Biochemist: What is the target, and where does the binder sit?

Structural biologist: It is a metallo-beta-lactamase domain-containing protein. A nanobody is modelled against a patch of strands and loops, where hydrophobic side chains lie beside several aspartates. Every structure and change in binding described here is a computational prediction, not an observation.

Biochemist: The target sequence is: MGVTWWGHASTTVELGGVRVALDPLLAGRLVHLRRRTPLPPADAALADVVLISHLHLDHCHLPSLRRFAADVPVVVPRGGEQLLADLGDRLLGVAPGETHRVGGVDVEVLAASHDGRRHPWARERPPALGFRVTAPATGPATGATSGTTAGATAPAPASFWFPGDTGLREDMREVAPVDLALPPVGGWGPSLGEEHMDPDEAAEAVRRVGARWAVPVHWGTFWPVGLERVDRATHHRLFVTPGRRFADALARAGSARPVLASPAERIVL

The starting nanobody is: QLQLVESGGGLVQAGGSMRLSCAASRNIERFIMGWHRQAPGKQRELVAKIIRLFQEYADSVKGRFTISRDNTKNTVYLQMNSLKVEDTAVYYCAAKHILPSEEYWGQGTQVTVSS

Backbone model:
């Protein structure tokens, strides 16, 4: 299983012969926010499917979505299709509790504790989503056993959890087990509120889903122009340190291995 | 121009299996491919579609039917298992290009499921 974090929530996961792009955000600017990492390379816009967790600008970025080839399906929250109407028949509205097939890979749609509206005055209220994505076992469909010719090695990673933006949820325990978790560990402003997880809450979420590895997302990528010089303490707490604080919290819990990816670094699990 | 020719239809007993094929006159890699059906007295309905690797099915056929494509042969398949009398219809292959927006249909192939 290959994972590449492009920054913010923008991530590509390769499993089961399928390349999955999650919440693509490939631009150098987002309104008043400036990217503080190198721009993602061209292969960040290559996918077999795009999954959108919710319609906020930083997760459903129309210019970034238009960089994908015209035959790439884009999965969005049901009720948000009008925003992306120019995508036509490649646009696929989904809701929590559904499972969809992409090649040999299953995409399970999960609920999230987050506002799913495009903006505060929007009439439509689509859900915010998470995803559990599962590839089939690498051995024969029937007769596969723990005694395969691969010997006593651990099974190949076959699943990941991408929660999108969410607060901590009790039903995360129903996701268990997964191999890779992609928890959000940050946000913007002086406080995250109840619709986000801080690094400690993200570590607890990873424990609940029973992950083997965790790559923290949603941190260290975009920051308001000039604010890092005016309010250094907030910048350090909310932008610089969330990934390390998450890794330390997860290590203390002993539940999963934290993997701090550099942007555009491809990690093989 | 894209021409679509269905084959593989016929008579089958309930509980049986059948595979439909749709041969395209040119490369279909960038098309959304689909199977539709029209039972007597009914409107044409989507049965299955495939966009790249993403597969969608009508609720009435989930778990019984599988759509697949072989771009090297310019062919789309519909594997139909556990057939029911209600599956009796004319089955049409369809191809849709998004940009430019173009839609093409085959002539149809009859599938008859007997009890």
């Amino acid at each position: 299983m290959g994972v590449t974090w492009w920054g913010h929530a923008s991530t590509t996961v390769e499993l089961g012969g399928v390349r999955v792009a999650l919440d693509p955000l490939l631009a150098g600017r987002l309104v008043h926010l400036r990217r503080r990492t190198p721009l993602p390379p061209a292969d960040a816009a290559l996918a077999d499917v795009v999954l959108i967790s919710h319609l906020h600008l930083d997760h459903c970025h129309l210019p970034s979505l238009r960089r994908f080839a015209a035959d790439v399906p884009v999965v969005v929250p049901r009720g948000g299709e009008q925003l992306l109407a120019d995508l036509g028949d490649r646009l696929l509205g989904v809701a929590p509790g559904e499972t969809h097939r992409v090649g040999g890979v299953d995409v399970e749609v999960l609920a999230a504790s987050h506002d799913g509206r495009r903006h505060p005055w929007a009439r439509e209220r689509p859900p915010a989503l998470g995803f559990r994505v599962t590839a089939p076992a690498t051995g024969p469909a029937t007769g596969a056993t723990s005694g395969t010719t691969a010997g006593a090695t651990a099974p190949a990673p076959a699943s990941f959890w991408f929660p999108g933006d969410t607060g901590l949820r009790e039903d995360m325990r129903e996701v268990a087990p997964v191999d890779l978790a992609l928890p959000p560990v940050g946000g913007w402003g002086p406080s995250l509120g109840e619709e986000h997880m801080d690094p400690d809450e993200a570590a607890e979420a990873v424990r609940r889903v029973g992950a083997r590895w965790a790559v923290p997302v949603h941190w260290g990528t975009f920051w308001p122009v000039g604010l890092e010089r005016v309010d250094r303490a907030t910048h350090h707490r909310l932008f610089v340190t969330p990934g390390r604080r998450f890794a330390d919290a997860l290590a203390r819990a002993g539940s999963a291995r934290p993997v701090l990816a550099s942007p555009a670094e491809r990690i093989v699990l | 121009q894209l021409q679509l020719v269905e084959s593989g239809g016929g008579l089958v007993q309930a509980g049986g299996s059948m595979r439909l094929s749709c041969a395209a006159s040119r490369n279909i890699e960038r098309f959304i491919m689909g199977w539709h059906r029209q039972a007597p007295g009914k409107q044409r309905e989507l049965v299955a579609k495939i966009i790249r690797l993403f597969q969608e099915y009508a609720d009435s056929v989930k778990g019984r039917f599988t759509i697949s494509r072989d771009n090297t042969k310019n062919t789309v398949y519909l594997q139909m298992n556990s057939l029911k009398v209600e599956d009796t219809a004319v089955y049409y292959c369809a191809a849709k290009h998004i940009l430019p927006s173009e839609e093409y249909w085959g002539q149809g192939t009859q599938v008859t499921v007997s009890s």

Numbering runs sequentially along each chain, with no antibody scheme. What does the binder change F54A do in the first round?

Structural biologist: It underperforms the start by a wide margin in silico. In CDR2, Phe54 rests against the target's Pro73, Val75, Leu92, His100 and Val102. Alanine probably leaves this largely hydrophobic patch uncovered, and no reliable binding pose emerges.

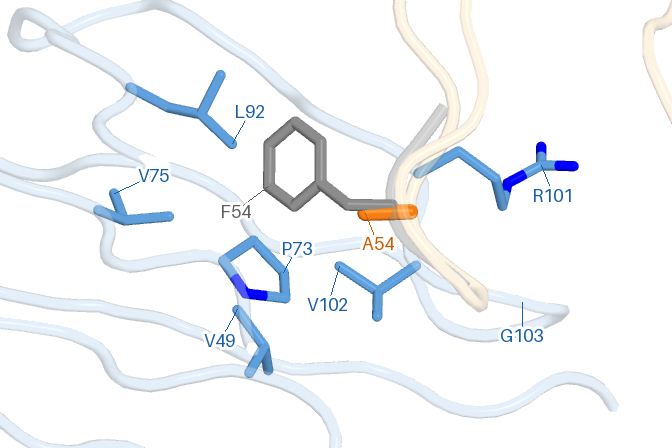
F54A overlaid on the earlier pose near target Pro73, Val75 and Leu92, with the old side chain gray, the new one orange and target residues blue. These views use one predicted model apiece and draw its polar contacts as dashes; only those that persist from model to model count as bonds in the text.

Biochemist: What about I51K, in the same loop?

Structural biologist: It also underperforms heavily. The binder's Ile51 lies against target Pro73, Arg90 and Leu92, whereas the variant cannot be placed with confidence. A positive charge is plausibly unwelcome between nonpolar side chains and an arginine.

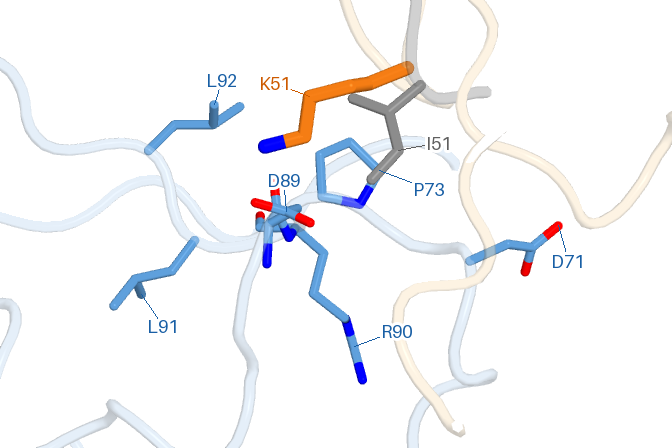
I51K overlaid on the earlier pose, with target Pro73, Arg90 and Leu92.

Biochemist: And F54L?

Structural biologist: That outperforms the start in silico and becomes the baseline. Leu54 keeps target Pro73 and Leu92 but gives up Val75, His100 and Val102, while the binder's Ile51 loses target Arg90. Those losses don't explain the gain, though leucine may fit more comfortably than the ring while covering more than alanine.

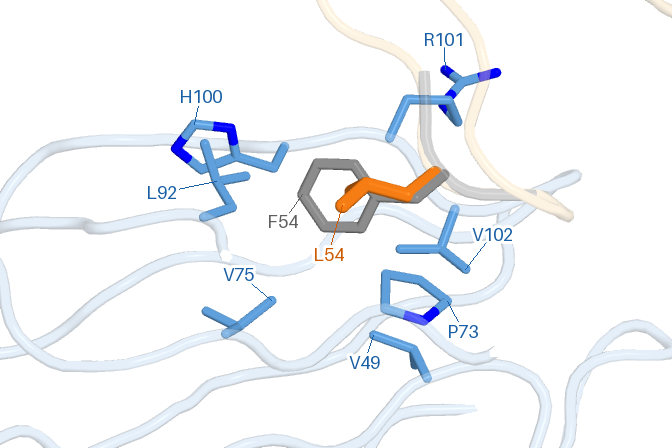
F54L with target Pro73, Val75, Leu92 and Val102.

Biochemist: How does R52K+L53Y+Q55E+I98Y compare with that baseline?

Structural biologist: It underperforms severely, with no dependable pose. In the baseline, the binder's Arg52 forms salt bridges with target Asp48 and Asp71. Its Leu53 and Gln55 make backbone-to-backbone hydrogen bonds with target Gly103 and Arg101, respectively, and Ile98 in CDR3 touches target Arg90. Lysine keeps arginine's charge but lacks its broad hydrogen-bonding head, which might matter, though no single change can be blamed.

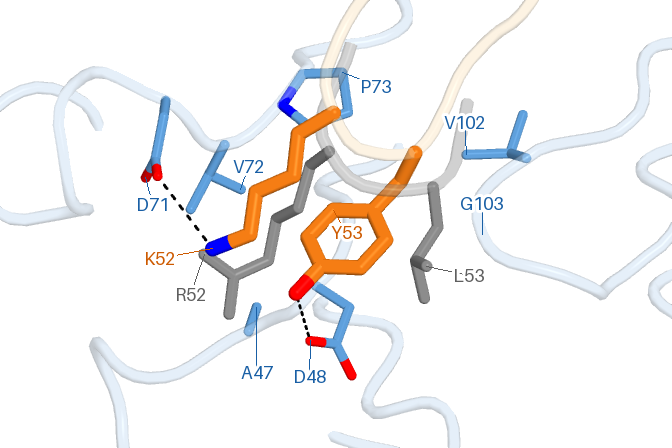
R52K+L53Y with target Asp48, Asp71, Val102 and Gly103.

Biochemist: What happens with I32F+I51T+L53I+L54F?

Structural biologist: This set greatly underperforms too. The baseline's Ile32, in CDR1, meets target Asp89, its Ile51 and Leu54 share target Pro73, and its Leu53 lies along target Asp48, Val102 and Gly103. The variant's placement is too uncertain to read new contacts. Phe54 is tolerated in the start, so I suspect the bulk at 32, the polarity at 51, the altered branching at 53 or their combination.

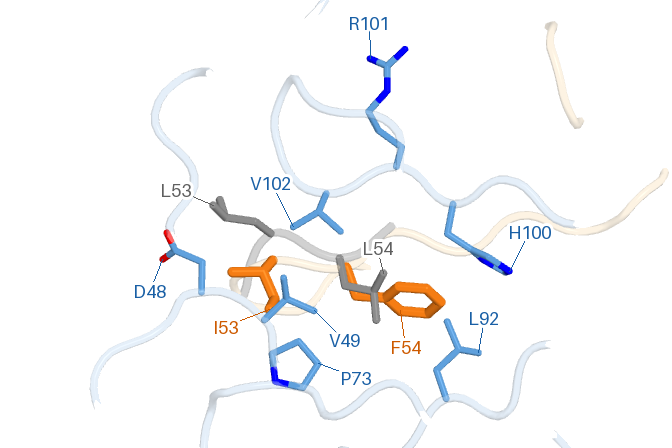
L53I+L54F overlaid on the earlier pose, with target Asp48, Pro73, Leu92 and Val102.

Biochemist: And I32Y on its own?

Structural biologist: It underperforms the baseline. Tyr32 still touches target Asp89 and adds a hydrogen bond to the backbone of target Ala70, a residue the binder's Ile98 now reaches too. Added contacts don't account for the decline; perhaps the ring is awkward to accommodate between these target loops.

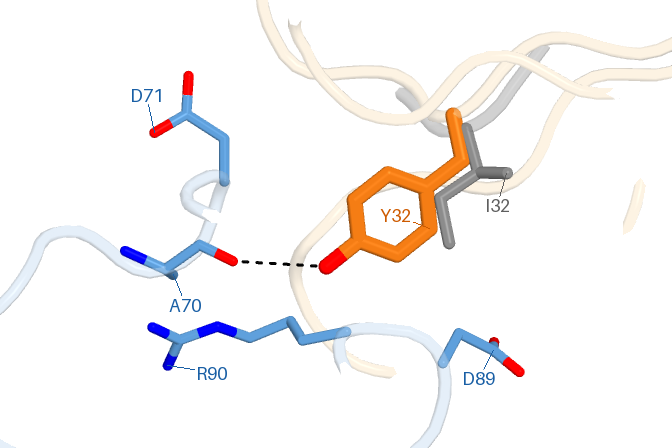
I32Y with target Ala70 and Asp89.

Biochemist: How does I51L fare?

Structural biologist: It performs on a par with the baseline and is not kept. Where Ile51 touches only target Pro73, Leu51 also reaches Asp71 and Arg90. Either aliphatic shape seems to suit the proline's nonpolar ring.

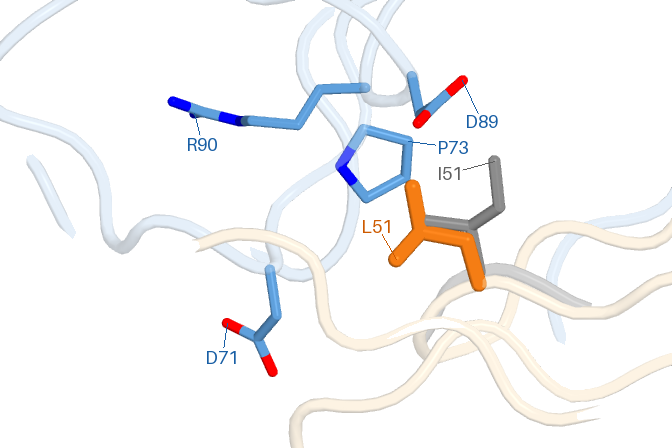
I51L with target Asp71, Pro73 and Arg90.

Biochemist: What does the round with I51L+Q55E+E56D+I98P show?

Structural biologist: It comes out about level, so the baseline stands. Leu51 again has its wider reach, and Glu55 keeps the backbone bond to target Arg101 but loses glutamine's bond to Gly103. The shorter Asp56 only grazes target Leu92, and Pro98 leaves target Arg90 for a faint touch on Ala70. Elsewhere, the binder's Leu53 gains target Val18, while its Arg52 loses packing against target Asp71. These effects may be small or may cancel.

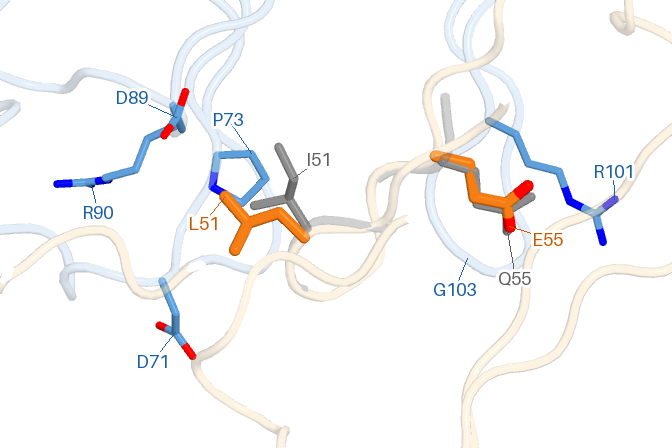
I51L+Q55E with target Pro73, Arg90, Arg101 and Gly103.

Biochemist: What about R52N?

Structural biologist: Asparagine underperforms there. Besides its salt bridges, Arg52 hydrogen-bonds to the backbone of target Ala47 and lies against Val72 and Pro73. Asn52 manages only a bond to the backbone of target Asp48 and contact with Pro73. A short, neutral side chain presumably cannot span the two acidic loops.

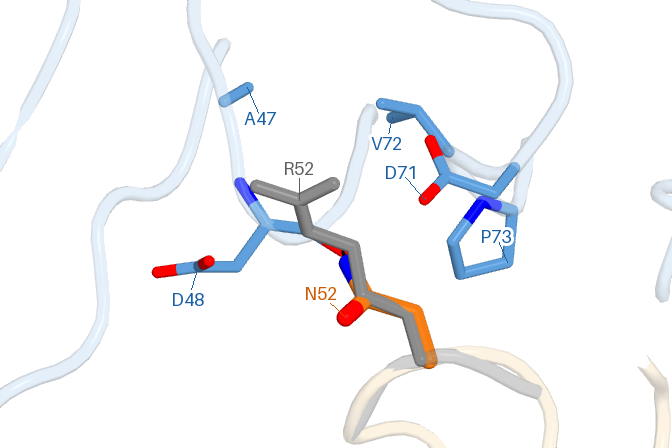
R52N with target Ala47, Asp48, Asp71 and Pro73.

Biochemist: And I32L+I51L+Q55E+H97E?

Structural biologist: Together they outperform the baseline in silico, and all four are carried forward alongside F54L. Leu32 meets target Asp89 as isoleucine does, Leu51 adds target Asp71 and Arg90, and Glu55 retains target Arg101 without the Gly103 bond. The binder's Leu53 picks up target Val18, while its position 97, in CDR3, has no lasting contact either way. These shifts also appear in the earlier four-change round that comes out level, so the contacts leave the gain unexplained.

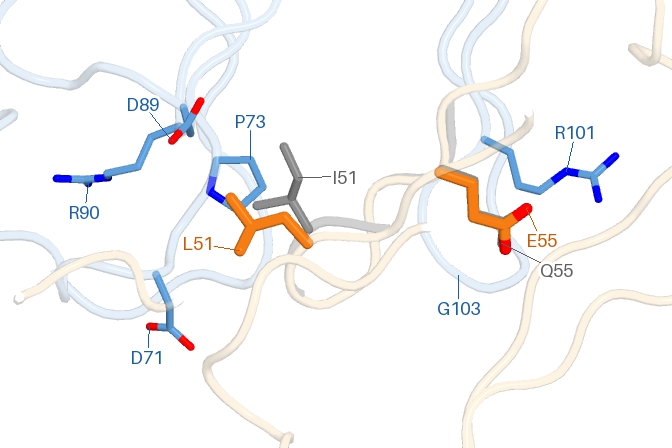
I51L+Q55E with target Asp71, Pro73, Arg90 and Arg101.

Biochemist: From there, what does L32A+L51Q+R52Y+I98D do?

Structural biologist: It underperforms by a long way, and no trustworthy complex is predicted. The binder loses Arg52's charge, shrinks the side chain facing target Asp89 and puts a polar one by target Pro73. Its Ile98, which only brushes target Ala70 and Asp89, becomes an acid near an acid. Any of these could contribute.

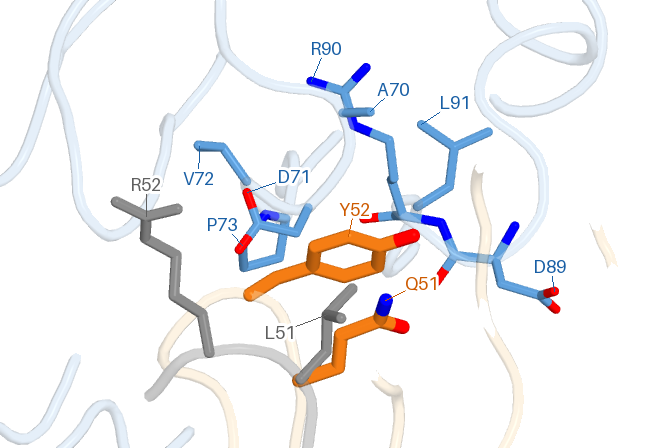
L51Q+R52Y overlaid on the earlier pose, with target Asp71, Pro73 and Arg90.

Biochemist: How about L32D+R52V+L53Y+K96R?

Structural biologist: The baseline far outperforms it. Lys96 in the binder's CDR3 normally forms a salt bridge with target Asp89, and without a reliable pose I can't say whether arginine keeps it. Asp32 may repel that same target residue, Val52 cannot make salt bridges, and Tyr53 may crowd target Val102 and Gly103. The round doesn't separate these possibilities.

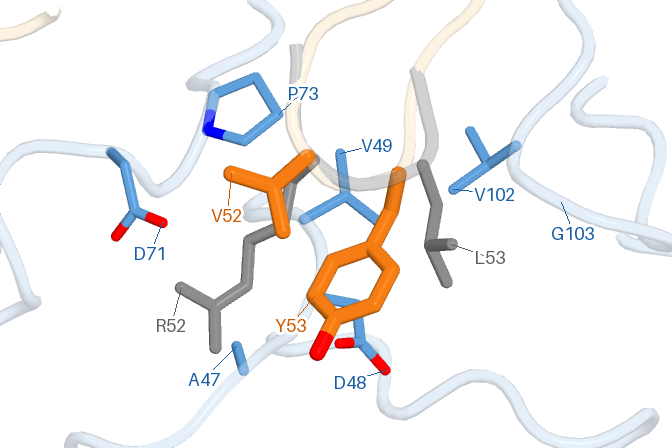
R52V+L53Y overlaid on the earlier pose, with target Asp48, Asp71, Val102 and Gly103.

Biochemist: What comes of I28T+R30H+L32I+E97N?

Structural biologist: It roughly matches the baseline and is not adopted. In CDR1, Arg30's salt bridge to target Asp71 gives way to a hydrogen bond from His30, and the binder's Ile98 gains contact with that aspartate, which may compensate. Ile32 still touches target Asp89, while binder positions 28 and 97 have no stable contact before or after. Neither Leu32 nor Glu97 therefore looks indispensable.

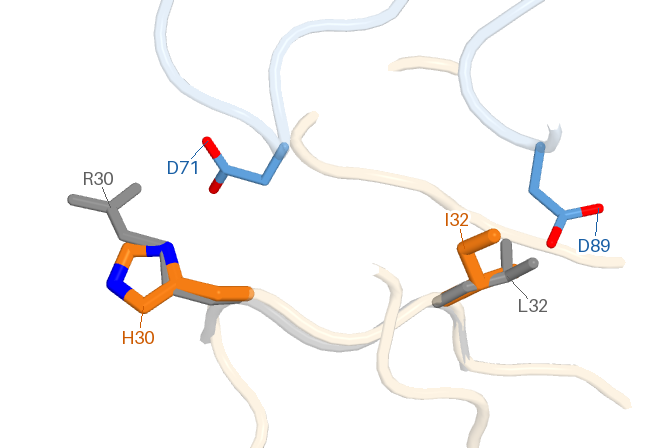
R30H+L32I with target Asp71 and Asp89.

Biochemist: And L99M?

Structural biologist: Performance is essentially unchanged, so leucine stays. Leu99 in CDR3 leans on target Ala70, whereas Met99 has no steady partner, suggesting that this small nonpolar contact contributes little.

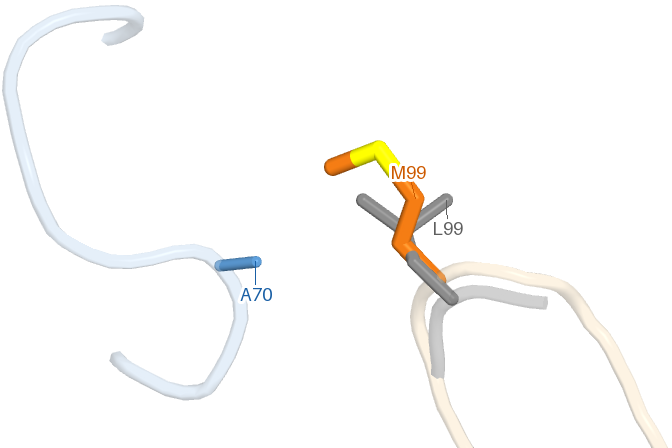
L99M with target Ala70.

Biochemist: Which design is best overall?

Structural biologist: The one carrying I32L+I51L+F54L+Q55E+H97E, which far outperforms the start in silico and has a confidently predicted interface. Its sequence is: QLQLVESGGGLVQAGGSMRLSCAASRNIERFLMGWHRQAPGKQRELVAKILRLLEEYADSVKGRFTISRDNTKNTVYLQMNSLKVEDTAVYYCAAKEILPSEEYWGQGTQVTVSS

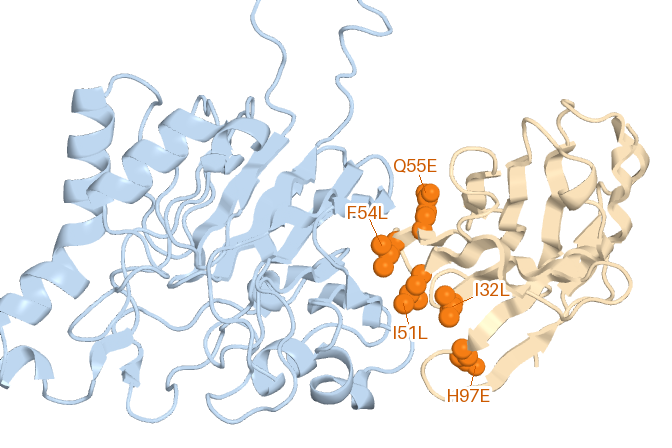
The whole final complex, with the target pale blue, the binder pale orange and side chains that differ from the start as orange spheres.

Biochemist: So what does this target want from a binder?

Structural biologist: The predictions favor an interface carried by CDR2. That means arginine at 52 to bridge target Asp48 and Asp71, leucine or isoleucine at 51 against target Pro73, and leucine at 54, in preference to phenylalanine, over target Pro73 and Leu92. The binder's Leu53 and either glutamine or glutamate at 55 supply backbone bonds to target Gly103 and Arg101.

Around that core, the favored designs meet target Asp89 with leucine or isoleucine at 32 and lysine at 96, although that lysine is never varied alone. Binder positions 28, 30, 56 and 97 to 99 appear more forgiving. The predictions argue against lysine at 51, asparagine at 52, alanine at 54 and tyrosine at 32. Other replacements for the binder's Arg52, and any for its Leu53, also look risky, though that evidence comes only from combined changes.